The antibody Fv covered a largely helical surface of a TfoX N-terminal domain-containing protein from Pseudomonadota, where a hydrophobic patch lay beside a stretch of basic and acidic side chains.

Target sequence: MPYDEKLAARIRALLSDVKDVSERKMMGGVCFMVQDRMCCSASGKGGMLVRVGPDAQRLASSEPHVTPMQMGARTMKDFVRVTAEGYRTDAALKKWIKRGLDFVAAMPSKPPARKRASAKAAPKRVPMAR

Starting antibody: VH: QVQLQQSGTELVMPGASVKMSCKASGYTFTSHDMHWVKQRPGQGLEWIGSIIARFGLISHNEKFKGKATLTVDESSSTAYMQLSSLTSEDSAVYFCSRQVTPYGLFDYWGQGTSVTVSS VL: DIVLTQSPAILSVSPGERVSFSCRASQNVYGYLHWYQQRTNESPRLIIKYAKLLESGIPSRFSGSGSGTDFTLSINSVESEDIADYYCQQSDAEPYTFGGGTKLELK

Modelled complex:
């Protein structure tokens, strides 16, 4: 039961006109990557994750149906979890997706990718910066 | 040093269209949403809509759908708003404003473009 | 649409007095309530964000409080440069909306 497929379809529709969107299976769900940065996800642990940044996370967590994202005992400072009631309407879902897009838009541009041979000589895999 | 420089005063006839500009400088244009706000004397402030320049994603106040068209030109760091089918109700000062990420509040404002629709 | 009701319409005070501006929302906006100052013939200027946080460059005599539906902007000692219209604005839900404003004037 990895994730809410109806939520994922709704997110995909809202992102249909956004360039450079991809989907990855991560954190037990489907993560929507925008310009190779995690924006939001249909979480395999319930609800929706949205990347809002550490300063905005504190404010957003004061809303009903919104909590800081936890991974075990650790709080993931960029992210909030929104329960289904928090995104029930299309207007509410659009609000959250827009907040995630705004954060990704504000992130610094990534440097150009280094050539593969140089990166492969260091660690076996490149860490996900998302 | 963030600046939003808006185009000059417009005097237009009813039924016409007008396109105004908002040129941004002092920051990375695509990193903040651009918003448009209408102010009529005695009427206060009305939010028209926004555009995420990096994605071209538009949100409108439903009241202004069909009235206002929002676009951007990334290469010139300029946002545009076109008002169509002008009436006297459209006579106002129109501001562009920059959003504080990721919420819809506005830390920098243009100087305003005054539009007067002759009767 | 969320209606923001500001009261009073006009505040008349002497320099050095404490003044408070009221903004009431028609529904819960949590902490997504912001305050702007607009002097005559100027653009609005952000002064308080998220109900309580002072914007950079704004004098510490300004403060904000409240949450949910009832919000207050305060100036603890009014100066002549504070003469302006003050607006609250919510960003909890689109369309974003503004209050009708409160005019601050000196006696």
């Amino acid at each position: 039961m990895p994730y809410d497929e109806k939520l994922a379809a709704r997110i995909r529709a809202l992102l249909s006109d956004v360039k450079d969107v991809s989907e990855r299976k991560m954190m037990g769900g489907v993560c929507f990557m925008v310009q190779d940065r995690m924006c939001c996800s249909a979480s395999g642990k319930g609800g929706m994750l949205v990347r809002v940044g550490p300063d905005a996370q504190r404010l957003a967590s004061s809303e009903p149906h919104v909590t800081p994202m936890q991974m075990g005992a650790r709080t993931m400072k960029d992210f909030v979890r929104v329960t289904a009631e928090g995104y029930r309407t299309d207007a509410a879902l659009k609000k959250w997706i827009k907040r995630g897009l705004d954060f990704v838009a504000a992130m610094p541009s990534k440097p150009p990718a280094r050539k593969r041979a140089s990166a492969k000589a260091a660690p076996k895999r490149v860490p996900m910066a998302r | 040093q963030v600046q939003l420089q808006q185009s000059g005063t417009e005097l237009v006839m009813p039924g016409a269209s007008v396109k105004m500009s908002c040129k941004a400088s002092g920051y990375t244009f695509t990193s903040h949403d651009m918003h448009w706000v209408k102010q009529r004397p005695g009427q206060g402030l009305e939010w028209i809509g926004s555009i995420i320049a990096r994605f071209g994603l538009i949100s409108h106040n439903e009241k202004f759908k069909g009235k206002a068209t929002l676009t951007v030109d990334e290469s010139s760091s300029t946002a545009y708003m076109q008002l169509s089918s002008l009436t006297s109700e459209d006579s106002a000062v129109y501001f562009c404003s920059r959003q504080v990420t990721p919420y819809g509040l506005f830390d920098y404002w243009g100087q305003g473009t005054s539009v007067t629709v002759s009767s | 649409d969320i209606v923001l009701t500001q009261s009073p319409a006009i505040l008349s005070v002497s320099p050095g007095e404490r003044v408070s501006f009221s903004c009431r929302a028609s529904q819960n906006v949590y902490g997504y309530l912001h305050w702007y100052q607009q002097r005559t013939n100027e653009s609005p200027r952000l002064i308080i964000k998220y109900a309580k946080l002072l914007e950079s460059g704004i004098p510490s005599r300004f403060s904000g409080s409240g949450s949910g539906t009832d919000f207050t902007l305060s100036i603890n000692s009014v100066e002549s440069e504070d003469i302006a219209d003050y607006y609250c604005q919510q960003s909890d839900a689109e369309p974003y909306t503004f209050g009708g404003g409160t005019k601050l004037e000196l006696k």

All structures and binding outcomes here were computed, not measured. Residues were numbered sequentially along each chain, rather than by an antibody convention.

At the start, heavy-chain Phe55 lay against the target's Val18, Val34, Gln35, Leu101 and Ala105. The third heavy-chain loop met the target around Arg99 and Asp102, while light-chain tyrosines covered its Leu59, Glu63 and Pro64.

## Variant 1: light-chain 50

For light-chain tyrosine 50 to tryptophan, the prediction was that binding went up. In this second-loop position, the tyrosine had rested on the target's Leu59, whereas the tryptophan lay against its Arg58. A broad indole ring can pair well with arginine, which may have helped in this setting. The variant became the current lead.

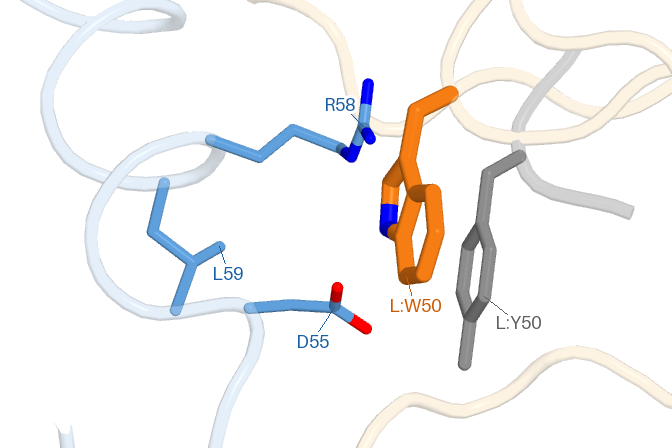
Light-chain tyrosine 50 (gray) to tryptophan (orange), with the target's Asp55, Arg58 and Leu59 in blue. Here and below, any dashes link polar atoms that lie close in one sampled model; the text follows the consensus of the predictions, so the two can differ.

## Variant 2: heavy-chain 33, 54 and 57

Changing heavy-chain aspartate 33 to alanine, arginine 54 to lysine and leucine 57 to phenylalanine was expected to strengthen binding. In the first loop, Ala33 gave up a salt bridge to the target's Lys98 but removed a negative charge from beside its Asp102. In the second loop, Lys54 kept a hydrogen bond to the backbone of target Ala105, lost one to Met107, and no longer placed a positive charge near Arg37.

Heavy-chain Leu57 had only grazed the target's Leu101, while the larger phenylalanine reached its Val18, Lys98 and Leu101. Fuller packing and less repulsion were both plausible causes, but no single edit could be credited. All three were carried forward.

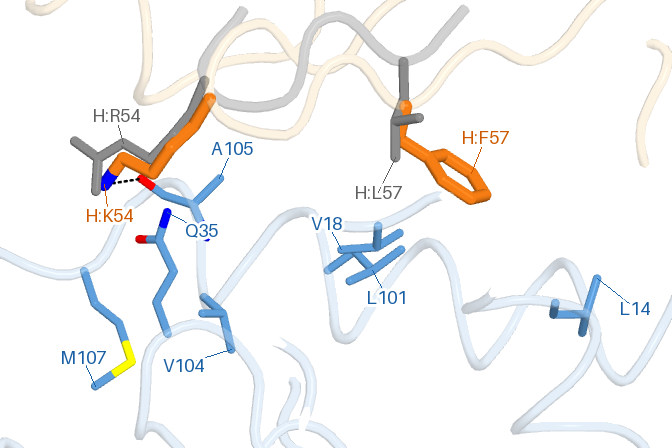
Heavy-chain arginine 54 to lysine and leucine 57 to phenylalanine, with target residues including Val18, Gln35, Leu101 and Ala105.

## Variant 3: heavy-chain 52 and 103, light-chain 30

Taken together, heavy-chain isoleucine 52 to aspartate, heavy-chain tyrosine 103 to phenylalanine and light-chain tyrosine 30 to phenylalanine appeared to disfavor binding in the model. Ile52 had touched the target's Leu101 and Asp102. Aspartate lost that packing and set one carboxylate beside another, a likely cost, though it was not tested alone.

Both new phenylalanines kept much of the tyrosines' packing, the heavy-chain one with target Leu59 and Arg99 and the light-chain one with target Pro64. Elsewhere, heavy-chain Lys54 lost its hydrogen bond to the target backbone. The edits were dropped.

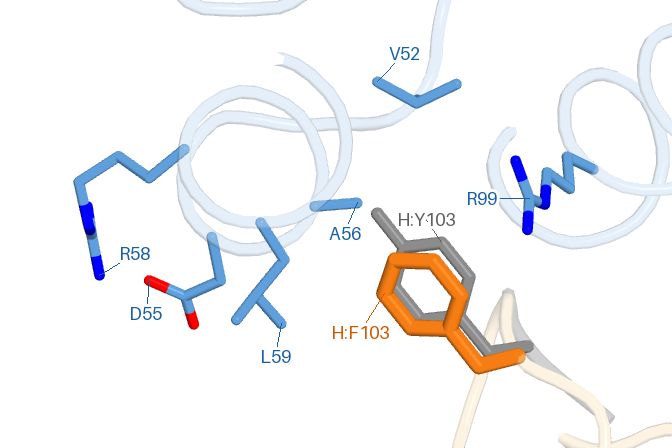
Heavy-chain tyrosine 103 to phenylalanine, with target residues including Asp55, Ala56, Leu59 and Arg99.

## Variant 4: heavy-chain 101

With heavy-chain threonine 101 to proline, predicted binding rose. This third-loop position kept its contact with the target's Asp102 and added Ala106. Heavy-chain Pro102 also reached target Phe103, and heavy-chain Ser59 gained a hydrogen bond to target Lys94. Proline restricts the backbone and may have held the loop in a shape that suited the helix. This became the current lead.

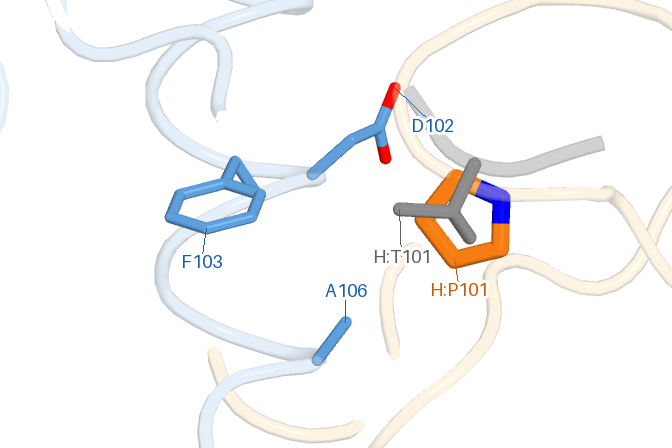
Heavy-chain threonine 101 to proline, with the target's Asp102, Phe103 and Ala106.

## Variant 5: heavy-chain 33, 54 and 55

The combination of heavy-chain alanine 33 to aspartate, lysine 54 to alanine and phenylalanine 55 to tryptophan was expected to weaken binding. Asp33 restored both the salt bridge to target Lys98 and the like-charge pairing with target Asp102. Ala54 lost the lysine's packing and its hydrogen bond to target Ala105.

Trp55 covered the same patch as before and added a hydrogen bond to the backbone of target Leu101. The new bonds apparently did not offset the combined costs, and the current lead stayed.

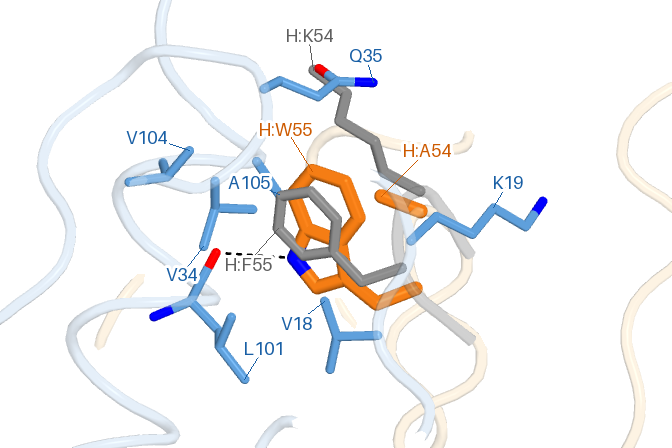
Heavy-chain phenylalanine 55 to tryptophan and lysine 54 to alanine, with target residues including Val18, Gln35, Leu101 and Ala105.

## Variant 6: heavy-chain 54 and 101, light-chain 32

As a group, heavy-chain lysine 54 to phenylalanine, heavy-chain proline 101 to tyrosine and light-chain tyrosine 32 to tryptophan appeared to reduce modeled binding. Phe54 still touched target Gln35 but lost the hydrogen bond to Ala105. Tyr101 left the target's Asp102 and Ala106 to bond with its backbone at Val52, Gly53, Asp55 and Ala56. Trp32 kept a hydrogen bond to target Glu63 but lost one to Arg99.

The antibody also shifted, losing hydrogen bonds to the target's Lys94 and Lys98. The new contacts seemed to come at the expense of established ones, and none of the edits was kept.

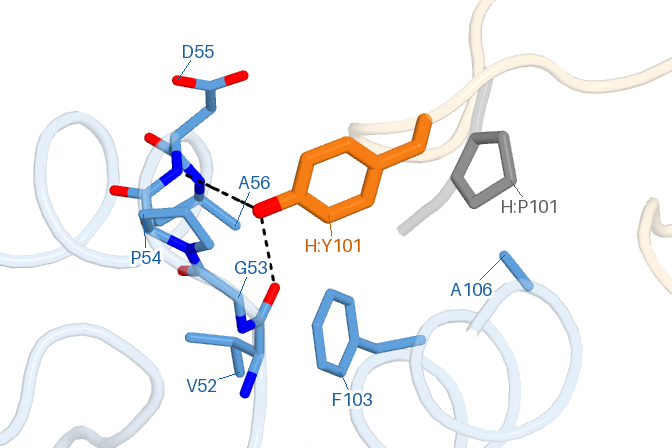
Heavy-chain proline 101 to tyrosine, with target residues including Val52, Gly53, Asp55, Ala56 and Phe103.

## Variant 7: heavy-chain 52

For heavy-chain isoleucine 52 to leucine, predicted binding was about flat. Leucine stayed on the target's Leu101 and traded Asp102 for Ala105, suggesting that either aliphatic shape could serve. The current lead kept isoleucine.

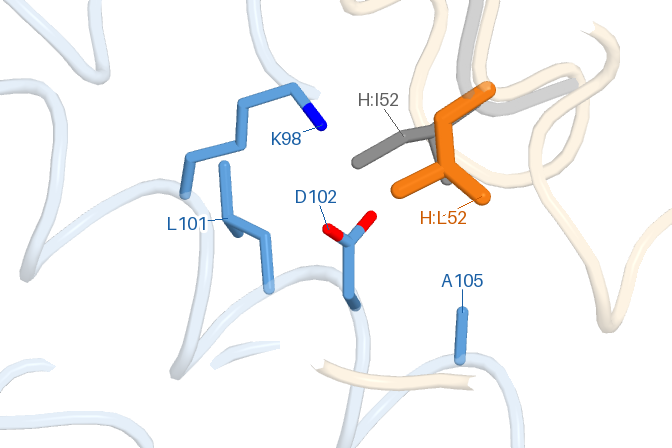
Heavy-chain isoleucine 52 to leucine, with the target's Lys98, Leu101, Asp102 and Ala105.

## Variant 8: light-chain 50

Reverting light-chain tryptophan 50 to tyrosine was expected to leave binding essentially unchanged. The ring returned from target Arg58 to Leu59, and the antibody shifted. Heavy-chain Pro102 and Tyr103 gained contacts with target Ala56, while Pro102 lost the target's Asp102 and Phe103.

These exchanges may have balanced out, so tryptophan's earlier advantage seemed to depend on the surrounding sequence. It nevertheless remained in the current lead.

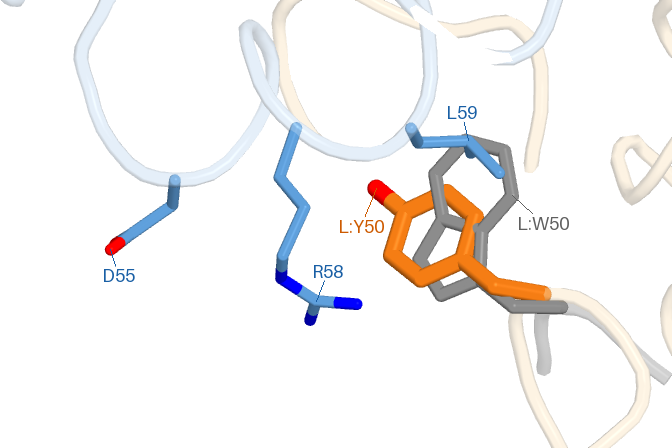
Light-chain tryptophan 50 to tyrosine, with the target's Asp55, Arg58 and Leu59.

## Variant 9: light-chain 91

Taken on its own, light-chain serine 91 to aspartate appeared neutral for computed binding. Both side chains only brushed the target's Arg99, and no salt bridge formed. The opposite charges were presumably too poorly placed to help, and serine stayed.

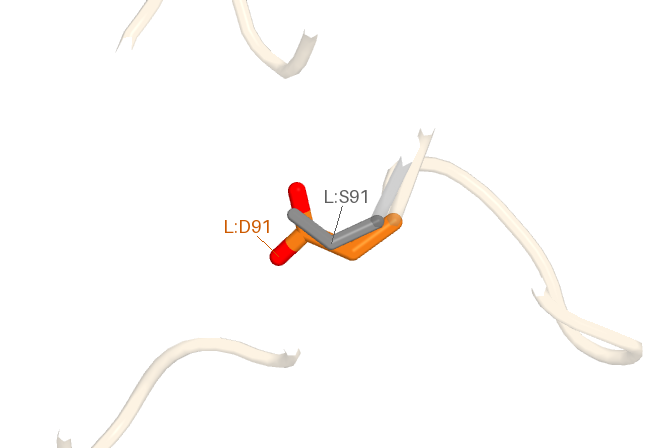
Light-chain serine 91 to aspartate, with no target residue near enough to be drawn.

## Variant 10: heavy-chain 57

For heavy-chain phenylalanine 57 to glutamate, the prediction was that binding fell sharply. The ring had lain against the target's Lys94, Lys98 and Leu101. Glutamate touched its Val18, Lys98 and Leu101 but made no salt bridge to either lysine. The antibody shifted, and heavy-chain Ser59 and Gln99 lost their hydrogen bonds to those lysines.

Lysine has a long hydrocarbon stem, so this site probably offered a greasy surface despite its charge, a poor setting for a carboxylate. Phenylalanine was retained.

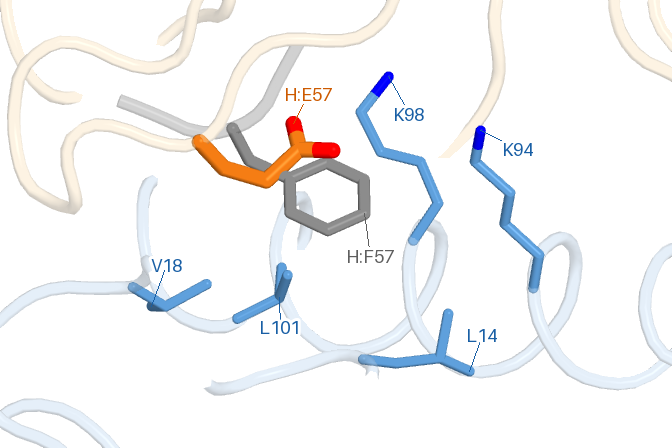
Heavy-chain phenylalanine 57 to glutamate, with the target's Leu14, Val18, Lys94, Lys98 and Leu101.

## Variant 11: heavy-chain 54

Returning heavy-chain lysine 54 to arginine was expected to leave binding much the same. Arginine added a hydrogen bond to the backbone of target Met107 but brought its charge near target Arg37. The two effects may have canceled, and lysine stayed.

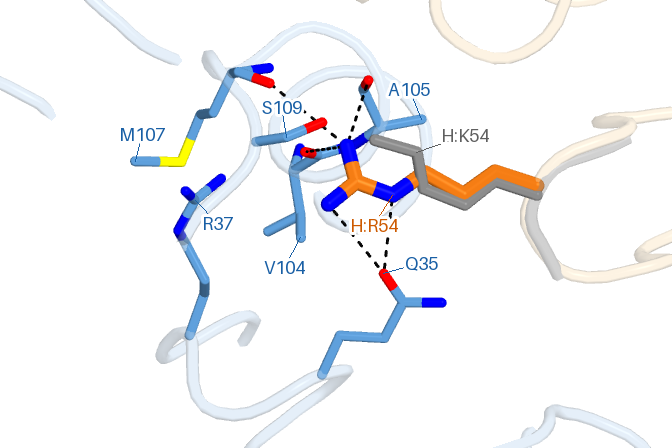
Heavy-chain lysine 54 to arginine, with target residues including Gln35, Arg37, Ala105 and Met107.

## Variant 12: light-chain 50

By itself, light-chain tryptophan 50 to glutamine appeared to make little difference to modeled binding. Like tyrosine, glutamine contacted target Leu59 instead of Arg58, while the third heavy-chain loop gained contacts with target Ala56. An aromatic ring thus seemed dispensable here. The current lead was unchanged.

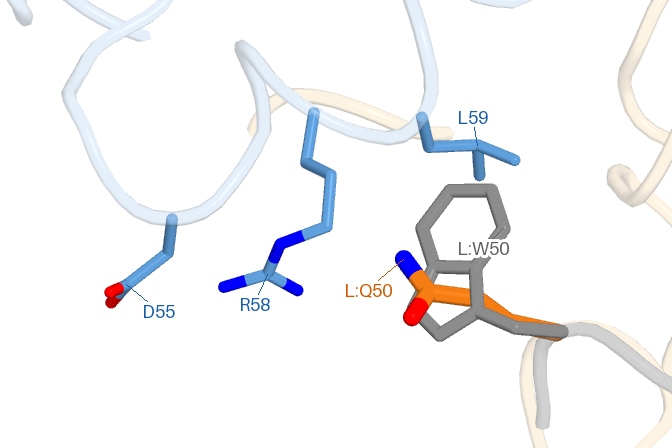
Light-chain tryptophan 50 to glutamine, with the target's Asp55, Arg58 and Leu59.

## Variant 13: heavy-chain 59

With heavy-chain serine 59 to glycine, predicted binding held roughly level. The hydrogen bond to target Lys94 disappeared, but such bonds compete with water, and this one may have been worth little. The edit was not carried forward.

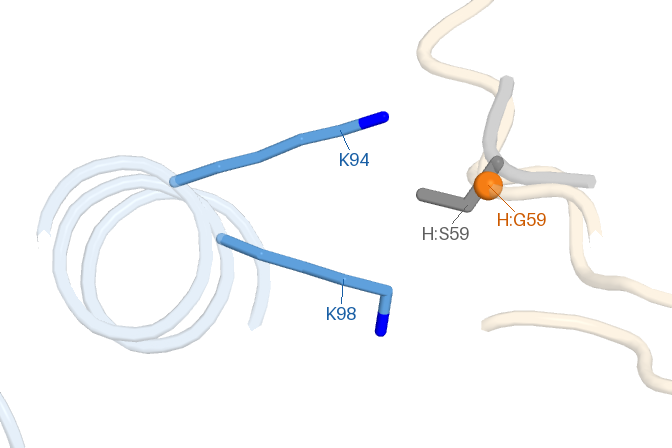
Heavy-chain serine 59 to glycine, with the target's Lys94 and Lys98.

## Variant 14: light-chain 93

Changing light-chain alanine 93 to leucine was expected to strengthen binding. The alanine, in the third loop, had made no consistent contact, whereas leucine reached the target's Ala91 and Lys95. The antibody shifted and light-chain Tyr32 lost its hydrogen bond to target Arg99, but the added nonpolar packing plausibly outweighed that loss. This variant became the current lead.

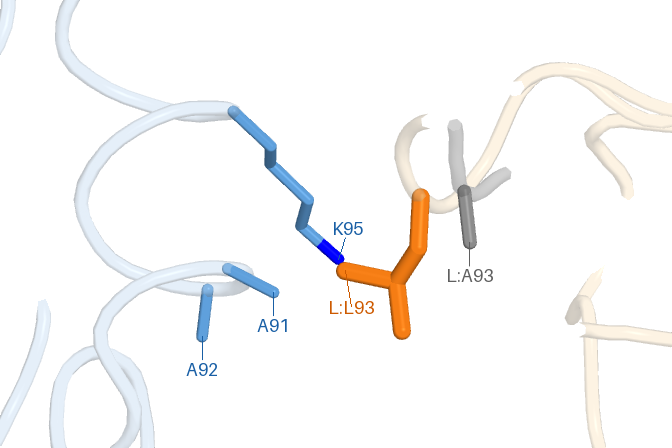
Light-chain alanine 93 to leucine, with the target's Ala91, Ala92 and Lys95.

## What the predictions favored

Variant 14 was the best overall, with far better predicted binding than the start and a confidently modeled interface. It carried heavy-chain Ala33, Lys54, Phe57 and Pro101, plus light-chain Trp50 and Leu93.

Final antibody: VH: QVQLQQSGTELVMPGASVKMSCKASGYTFTSHAMHWVKQRPGQGLEWIGSIIAKFGFISHNEKFKGKATLTVDESSSTAYMQLSSLTSEDSAVYFCSRQVPPYGLFDYWGQGTSVTVSS VL: DIVLTQSPAILSVSPGERVSFSCRASQNVYGYLHWYQQRTNESPRLIIKWAKLLESGIPSRFSGSGSGTDFTLSINSVESEDIADYYCQQSDLEPYTFGGGTKLELK

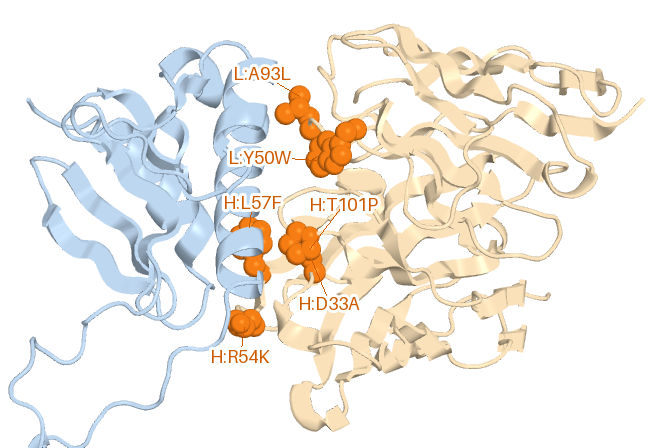
The final complex, with the target in pale blue, the antibody in pale orange and the side chains that differ from the start as orange spheres.

The predictions favored nonpolar coverage of the target's Val18, Leu101 and Ala105 by the second heavy-chain loop, with isoleucine or leucine at 52 and phenylalanines at 55 and 57. Beside them, either lysine or arginine at 54 could bond to the target backbone. Single edits supported proline at heavy-chain 101 and leucine at light-chain 93, both packed against helical parts of the target.

Polar links accompanied this packing, including heavy-chain Gln99 to target Lys98 and Asp102, and light-chain Tyr32, Asp92 and Glu94 to target Glu63, Lys95 and Lys94, respectively, though none was tested alone. Light-chain 50 and 91 and heavy-chain 59 tolerated the replacements tried.

The predictions argued most clearly against glutamate at heavy-chain 57. Less certainly, because those edits came in groups, they favored keeping acids at heavy-chain 33 and 52 away from the target's Asp102, preserving the hydrogen bond from heavy-chain 54, and avoiding a bulky ring at heavy-chain 101.